The target is 2-amino-4-hydroxy-6-hydroxymethyldihydropteridine pyrophosphokinase from an Acidobacteriota bacterium: MSSSHDQDFSSAVFLALGSNLGNREEQLQAALGALVEEGVNVVTCSSVYRTDPLYVLDQPDFLNMVCKVQTDLSAHGLLESCLRVERRLGRSRHVDKGPREIDVDILFFGQAIIDDQTLVVPHPLLYERNFVLVPLAEIAPLFRDPRTGVTVLELKNRSQDESGVERVGRLSHC

The starting design is a 66-residue minibinder: MLVGYSFEFMMEIARELAKKSGLMSKEEVEKELEKIEKIEARNLRDYEIWKLIEKLHKAYEEKKKQ

A model of the two together, with the target as the first chain:
Amino acid sequence: MSSSHDQDFSSAVFLALGSNLGNREEQLQAALGALVEEGVNVVTCSSVYRTDPLYVLDQPDFLNMVCKVQTDLSAHGLLESCLRVERRLGRSRHVDKGPREIDVDILFFGQAIIDDQTLVVPHPLLYERNFVLVPLAEIAPLFRDPRTGVTVLELKNRSQDESGVERVGRLSHC
Amino acid sequence: MLVGYSFEFMMEIARELAKKSGLMSKEEVEKELEKIEKIEARNLRDYEIWKLIEKLHKAYEEKKKQ
């Protein structure tokens, strides 16, 4: 027993950020800045991790990170803020197909379980992807997943994902 | 999406892997993609297309081992 206060985890909100083209570190930094402008307080950032391109031969590596945030928004309000950040930074309704994008996705919204027309929380892919679980376990190993009841560290240790994930550094500011 | 791929790009990956693996015909993969595209929750739609791609990729990798 190392902590008498665990309410931060019970109300904790985690986002995943991913970038696959351009100066990807600058894109991640810009996304964090844009989240702050949306009123989403970035509390903790993971390191930045590199992951091999998935299933595609001529794409650059991905850079991924996770952050813990604080917000007064509902989960759906936060979703709308994440979508606005993506649009501002290079995701455009008129952009041709290709890898020139940044993603900001909700991983957890406290202990909420949401399964509705516009949003699924916890994020359904997180359970199967080291590029999410590794950075998430860096910053929140003891956070308990509301769907399974186990910690993030246990999810990471159970993962059968064989993808290579390499820590490559930290962003200067969160 | 999580990694910055557009859904349209993910559909192209699925089409290419279906062709290479032979697991699904062109008509079968397009039918599956149409079903997935209609999913309104973006992160569920992303989950479903990743599962399809994973299935097709495993079939392609098995074919290459012959």

The site combines a hydrophobic patch around target Leu125, Phe131 and Val132, the acidic Glu86, Asp103 and Asp105, and loops bearing Tyr55 and Gln117. The binder meets it with its N-terminal loop, its first and third helices, and the loop leading into the third. Every structure and binding effect described here is computed, and none is measured. Each mutant is made from the best design so far and compared with it.

## L2V and R42M

Binder Leu2 lies against target Asp105, His123, Leu125, Phe131 and Val132, while Arg42, in helix 3, forms salt bridges with target Glu86 and Asp105. What happens with L2V and R42M?

The modelled interface deteriorates sharply. Val2 reaches only target Phe131, and Met42 touches target Leu83 but cannot pair with the acids. Either loss could be responsible.

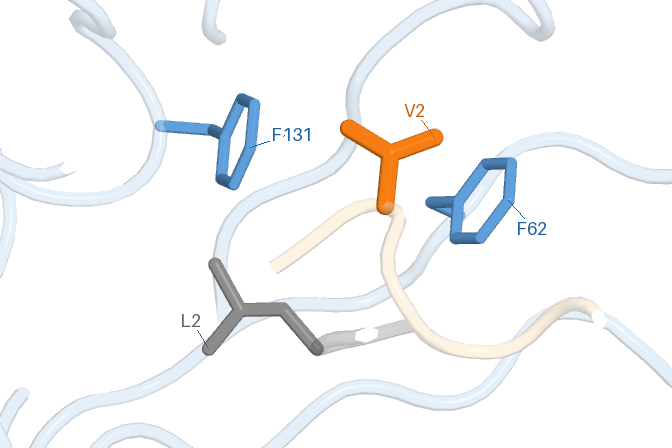
L2V near target Phe62 and Phe131, with the old binder laid onto the new pose, the old side chain gray, the new one orange and target residues blue. In every panel, a dashed line is a polar contact in that particular model; the text follows the consensus of the predictions, so the two can differ.

## E40I and R42Y

Binder Glu40, in the loop before helix 3, rests on target Gln117, and Arg42 pairs with two target acids. Can hydrophobic and aromatic groups, E40I and R42Y, stand in for these charges?

This mutant is predicted to bind worse. Ile40 keeps the Gln117 contact, whereas Tyr42 trades both salt bridges for contact with target Leu83, making the missing positive charge the likelier cause.

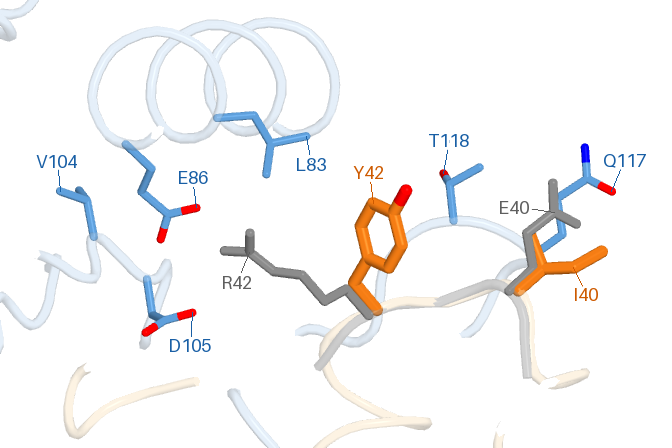
R42Y and E40I among target Leu83, Glu86, Asp105 and Gln117.

## L2I and V3T

Next to binder Leu2 in the hydrophobic patch, Val3 touches target Phe62 and Phe131. How do L2I and V3T, which preserve side-chain size, fare?

The predicted effect is neutral, and the starting design stays. Ile2 retains all of leucine's packing partners, and Thr3 still touches both phenylalanines, though its backbone hydrogen bond to target Asn20 goes. Similar shapes seem to do similar work.

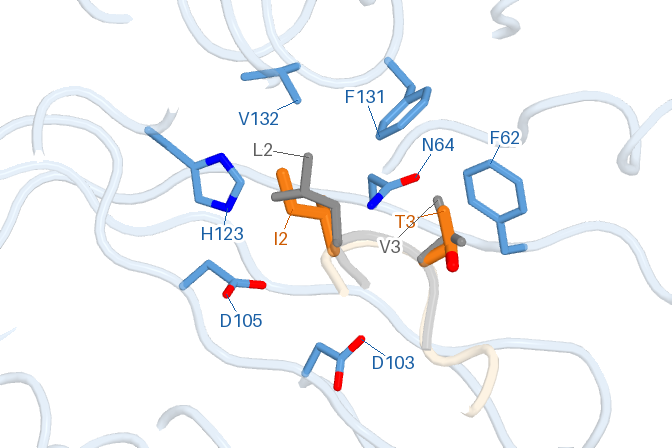
L2I and V3T near target Phe62, Asp105, His123 and Phe131.

## V3T and F9E

Binder Val3 sits against two target phenylalanines, and Phe9, in helix 1, leans on target Gln59. What follows when V3T and F9E make both positions polar?

The modelled interface improves, and both substitutions are carried forward. The binder shifts, leaving Thr3 only grazing the target and Glu9 without a steady partner, while binder Tyr5 and Ile13 meet target Leu57. These contacts do not clearly explain the gain.

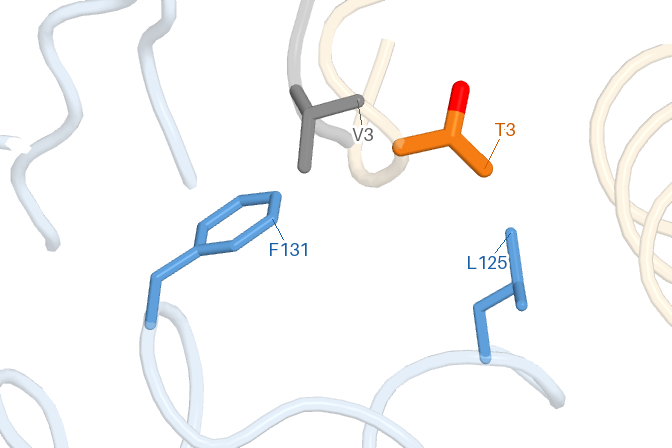
V3T near target Leu125 and Phe131, with the old binder laid onto the new pose.

## T3L and W50F

Binder Thr3 now makes little contact, while Trp50, in helix 3, covers target Leu54, Leu125 and Arg129. How does a larger residue at one position and a smaller ring at the other, T3L and W50F, work out?

Predicted binding is about the same, so neither is kept. Leu3 gains target Leu54, Phe62, Arg129 and Phe131, but Phe50 loses Leu54 and binder Leu2 leaves target His123 and Leu125. Gains and losses may cancel.

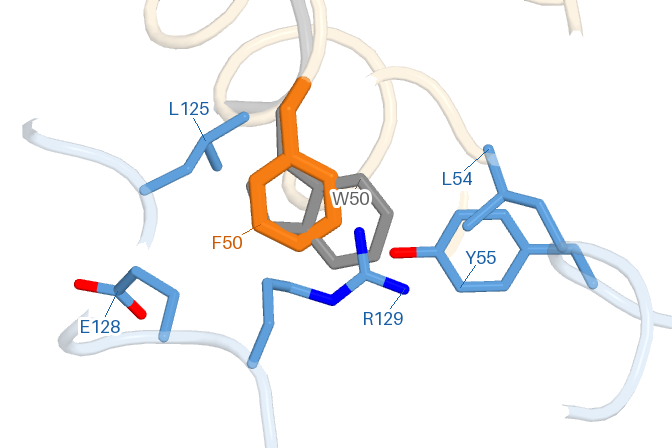
W50F beside target Leu54, Leu125 and Arg129.

## M1G and I53V

Binder Met1 hydrogen-bonds through its backbone to target Asp103, and Ile53, in helix 3, has no steady contact in this pose. What does trimming both, with M1G and I53V, do?

The predicted effect is positive, and this mutant becomes the best design so far. Gly1 keeps the hydrogen bond, which needs no side chain. Val53 meets target Tyr55, and binder Leu2 adds target Leu126. Less bulk may let the binder settle, though neither substitution can be credited alone.

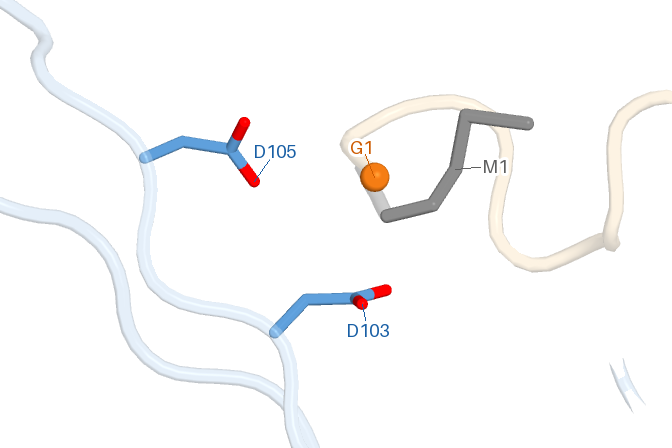
M1G beside target Asp103 and Asp105.

## W50F and H57K

Binder Trp50 now spans target Leu54, Tyr55, Leu125 and Arg129, and His57, farther along helix 3, also touches Tyr55. What comes of W50F with H57K?

The modelled interface holds about level, and the pair is set aside. Phe50 touches target Leu125 and Glu128, Lys57 stays on Tyr55, and binder Glu54 gains a hydrogen bond to that tyrosine. A smaller aromatic ring appears tolerable.

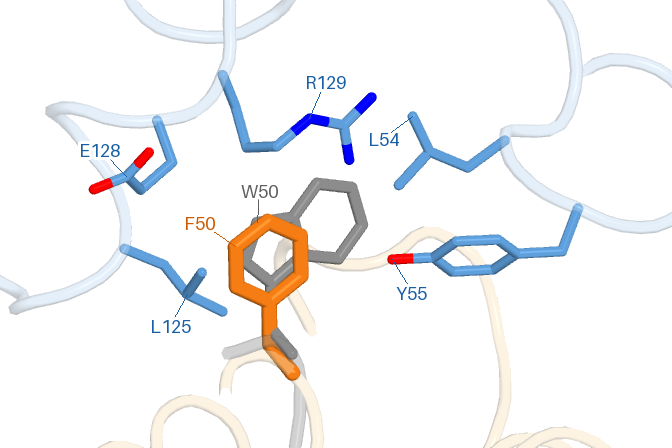
W50F among target Leu54, Tyr55, Leu125, Glu128 and Arg129.

## E8D and R42W

Binder Glu8, in helix 1, has no steady partner, while Arg42 still pairs with target Glu86 and Asp105. How does the design respond to E8D and R42W?

It is predicted to bind worse. Asp8 remains unengaged, and Trp42 touches target Leu83 without forming salt bridges. A large ring probably cannot compensate for the lost charge.

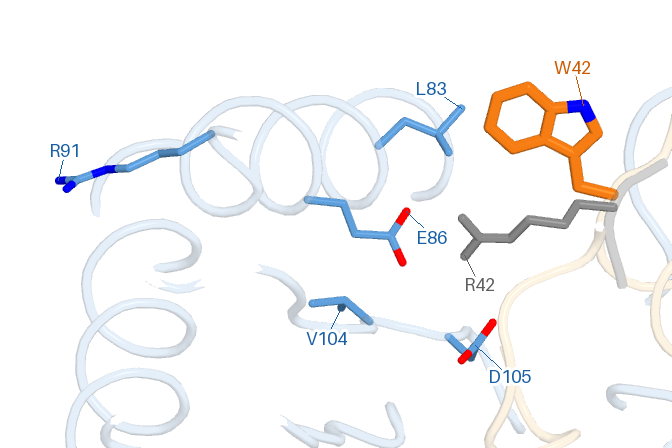
R42W near target Leu83, Glu86 and Asp105.

## E8Y and E54D

Binder Glu8 is free of steady contacts, and Glu54, in helix 3, sits near the like-charged target Glu128. What do E8Y and E54D change?

Predicted binding hardly moves, and neither is adopted. Tyr8 meets target Lys97 and forms a backbone hydrogen bond with it, and the shorter Asp54 is clear of Glu128. However, binder Lys51 loses its salt bridge to Glu128, perhaps offsetting those gains.

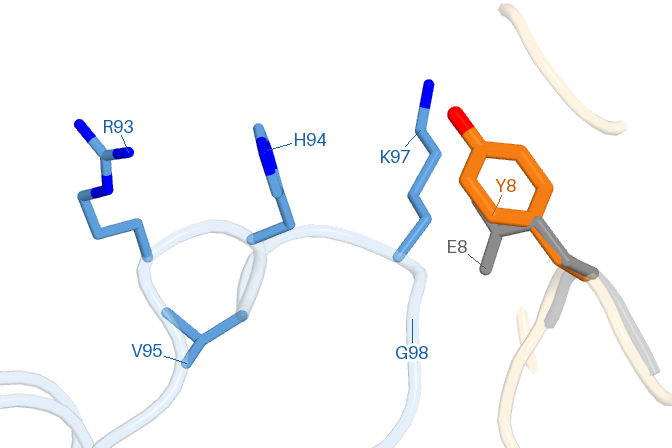
E8Y beside target Val95, Lys97 and Gly98.

## S6D and V53D

Binder Ser6, in the N-terminal loop, lacks a steady contact, and Val53 touches target Tyr55. What is the effect of adding two acids, S6D and V53D?

The predicted effect is negligible, so the best design so far stands. Asp6 only brushes target Pro99, and Asp53 still lies against Tyr55. Both positions seem peripheral enough to accept a charge.

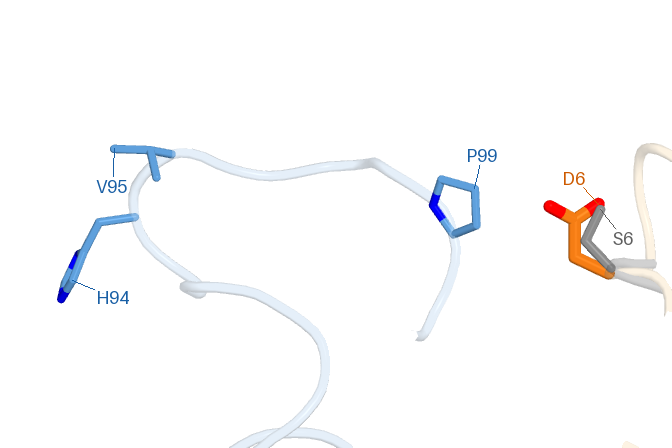
S6D near target His94, Val95 and Pro99.

## L2H and Y47W

Binder Leu2 nestles among target His123, Leu125, Leu126, Phe131 and Val132, and Tyr47, in helix 3, lies on target Pro124 and Leu125. How do L2H and Y47W suit these surfaces?

The predicted effect is strongly negative. Trp47 keeps both partners, but His2 leaves the hydrophobic patch for target Asp103 and Asp105, hydrogen-bonding to the latter. The vacated patch is the more plausible cause.

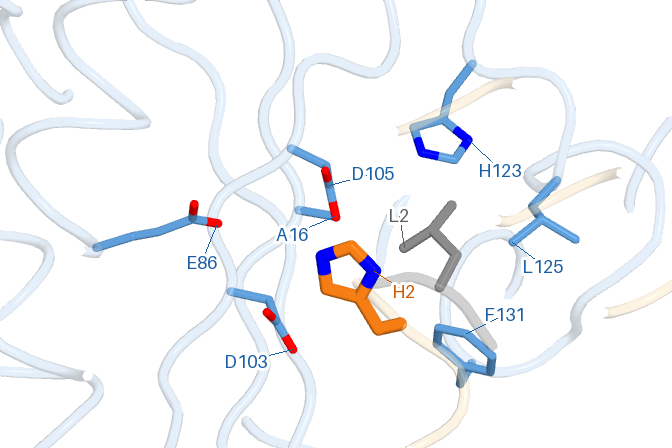
L2H among target Asp103, Asp105, His123 and Phe131.

## E9V and R42N

In the best design so far, binder Glu9 hydrogen-bonds to target Gln59, and Arg42 holds its two salt bridges. What if E9V and R42N neutralize both?

The modelled interface deteriorates. Val9 and Asn42 make only glancing contacts, and all three polar links are gone. Asparagine is polar, but presumably lacks the reach and charge that the target acids call for.

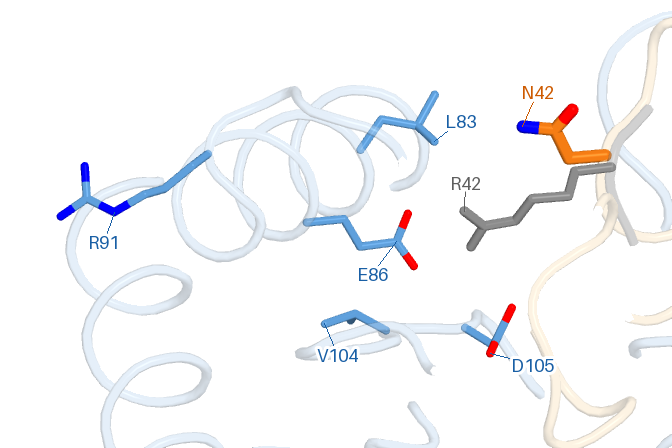
R42N near target Leu83, Glu86 and Asp105.

## L2Y and E54W

Binder Leu2 occupies the hydrophobic patch, and Glu54 neighbours target Glu128. How are the aromatic substitutions L2Y and E54W received?

The mutant is predicted to bind far worse. Trp54 finds no steady partner. Tyr2 keeps most of leucine's neighbours and hydrogen-bonds to the backbone of target Leu126, but binder Thr3 loses its backbone bond to target Arg129. The larger ring may displace the loop, although E54W could contribute.

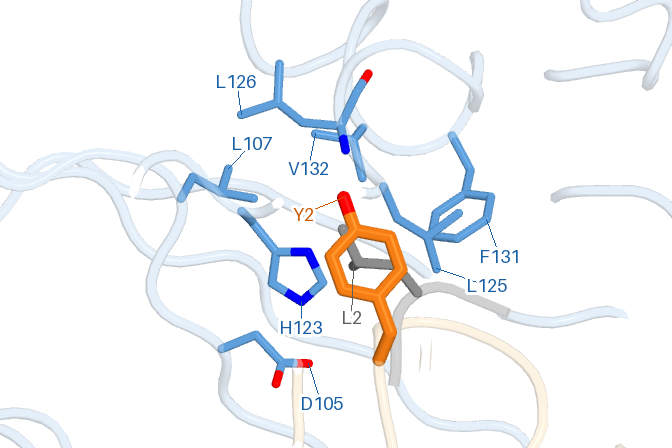
L2Y among target His123, Leu125, Leu126, Phe131 and Val132.

## Y5M and Y47D

Binder Tyr5 hydrogen-bonds to the backbone of target Leu54, Tyr55 and Val56, while Tyr47 covers target Pro124 and Leu125. What happens when Y5M and Y47D replace both tyrosines?

The modelled interface deteriorates greatly, and the binder shifts. Met5, with no hydroxyl, keeps only a contact with target Gln59, and Asp47 touches only Pro124. Both the lost hydrogen bonds and an acid beside a hydrophobic surface could be costly.

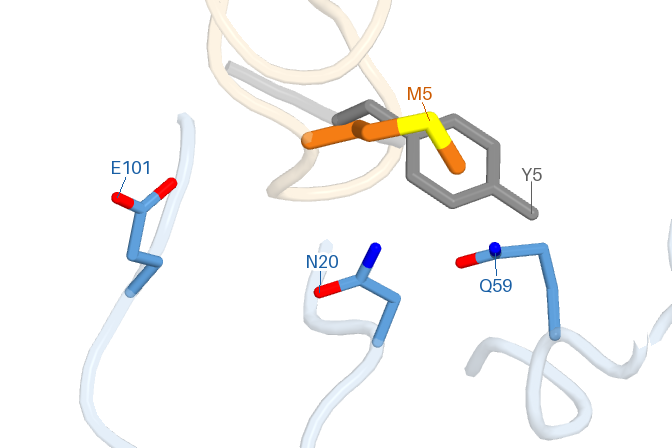
Y5M near target Asn20, Gln59 and Glu101, with the old binder laid onto the new pose.

## L44K and Y47S

On helix 3, binder Leu44 touches target Val120, and Tyr47 rests on target Pro124 and Leu125. How do the polar replacements L44K and Y47S perform?

The predicted effect is negative and large. Lys44 keeps Val120 and adds a salt bridge to target Asp115, while binder Lys51 loses its own to target Glu128. Ser47 retains both neighbours, but probably covers much less of them than a ring does.

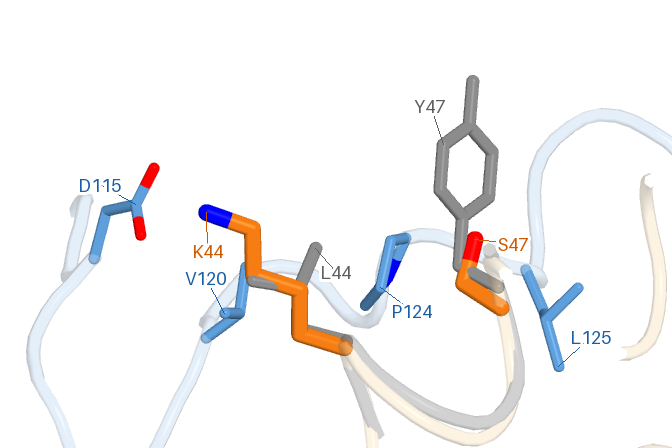
Y47S and L44K beside target Asp115, Val120, Pro124 and Leu125.

## G1K and W50I

Binder Gly1 bonds through its backbone to target Asp103, and Trp50 spans target Leu54, Tyr55, Leu125 and Arg129. Where do G1K and W50I lead?

This mutant is predicted to bind much worse. Lys1 forms salt bridges with target Glu101 and Asp103, but Ile50 keeps only Leu125, and binder Leu2 and Thr3 lose their backbone bonds to Arg129. The missing ring, a disturbed N-terminus or both may be responsible.

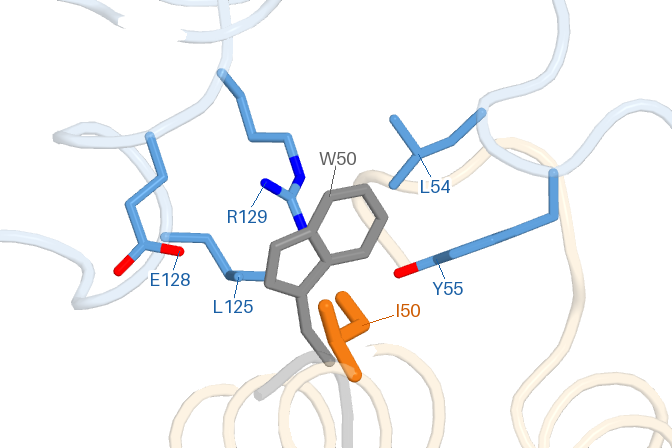
W50I among target Leu54, Tyr55, Leu125 and Arg129.

## The resulting design

The best design overall carries M1G, V3T, F9E and I53V: GLTGYSFEEMMEIARELAKKSGLMSKEEVEKELEKIEKIEARNLRDYEIWKLVEKLHKAYEEKKKQ

It is predicted to bind far better than the starting design, and its modelled interface is a confident one.

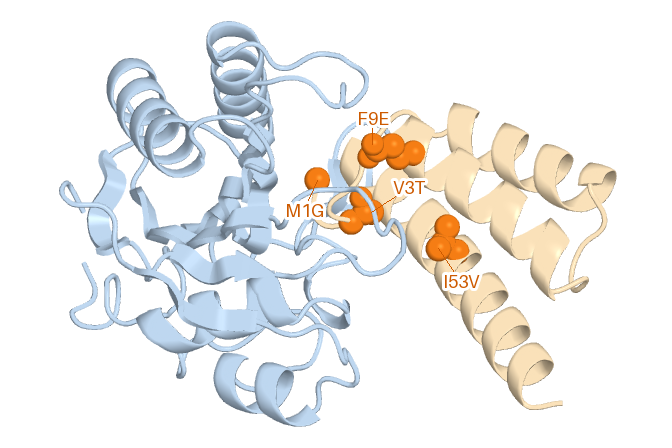
The whole final complex, with the target pale blue, the binder pale orange and side chains that differ from the start as orange spheres.

Because substitutions came in pairs, the preferences of single positions remain inferences. The predictions favor leucine, or possibly isoleucine, at binder position 2, in the patch around target Leu125, Phe131 and Val132. They favor arginine at 42, facing target Glu86 and Asp105, since every uncharged replacement tried accompanies worse predicted binding.

They also favor tyrosine at 5 for the target's Leu54–Val56 backbone, tyrosine at 47 over target Pro124 and Leu125, and an aromatic ring at 50, with phenylalanine tolerated. Small residues at 1 and 53, threonine at 3 and glutamate at 9 complete the favored design, while positions 6, 8, 53 and 57 appear permissive.

The changes to avoid, by these predictions, are valine or a ring at 2, loss of the charge at 42, and loss of the rings at 5, 47 and 50. New salt bridges at the edges do not rescue the modelled interface in mutants that also shrink those central side chains.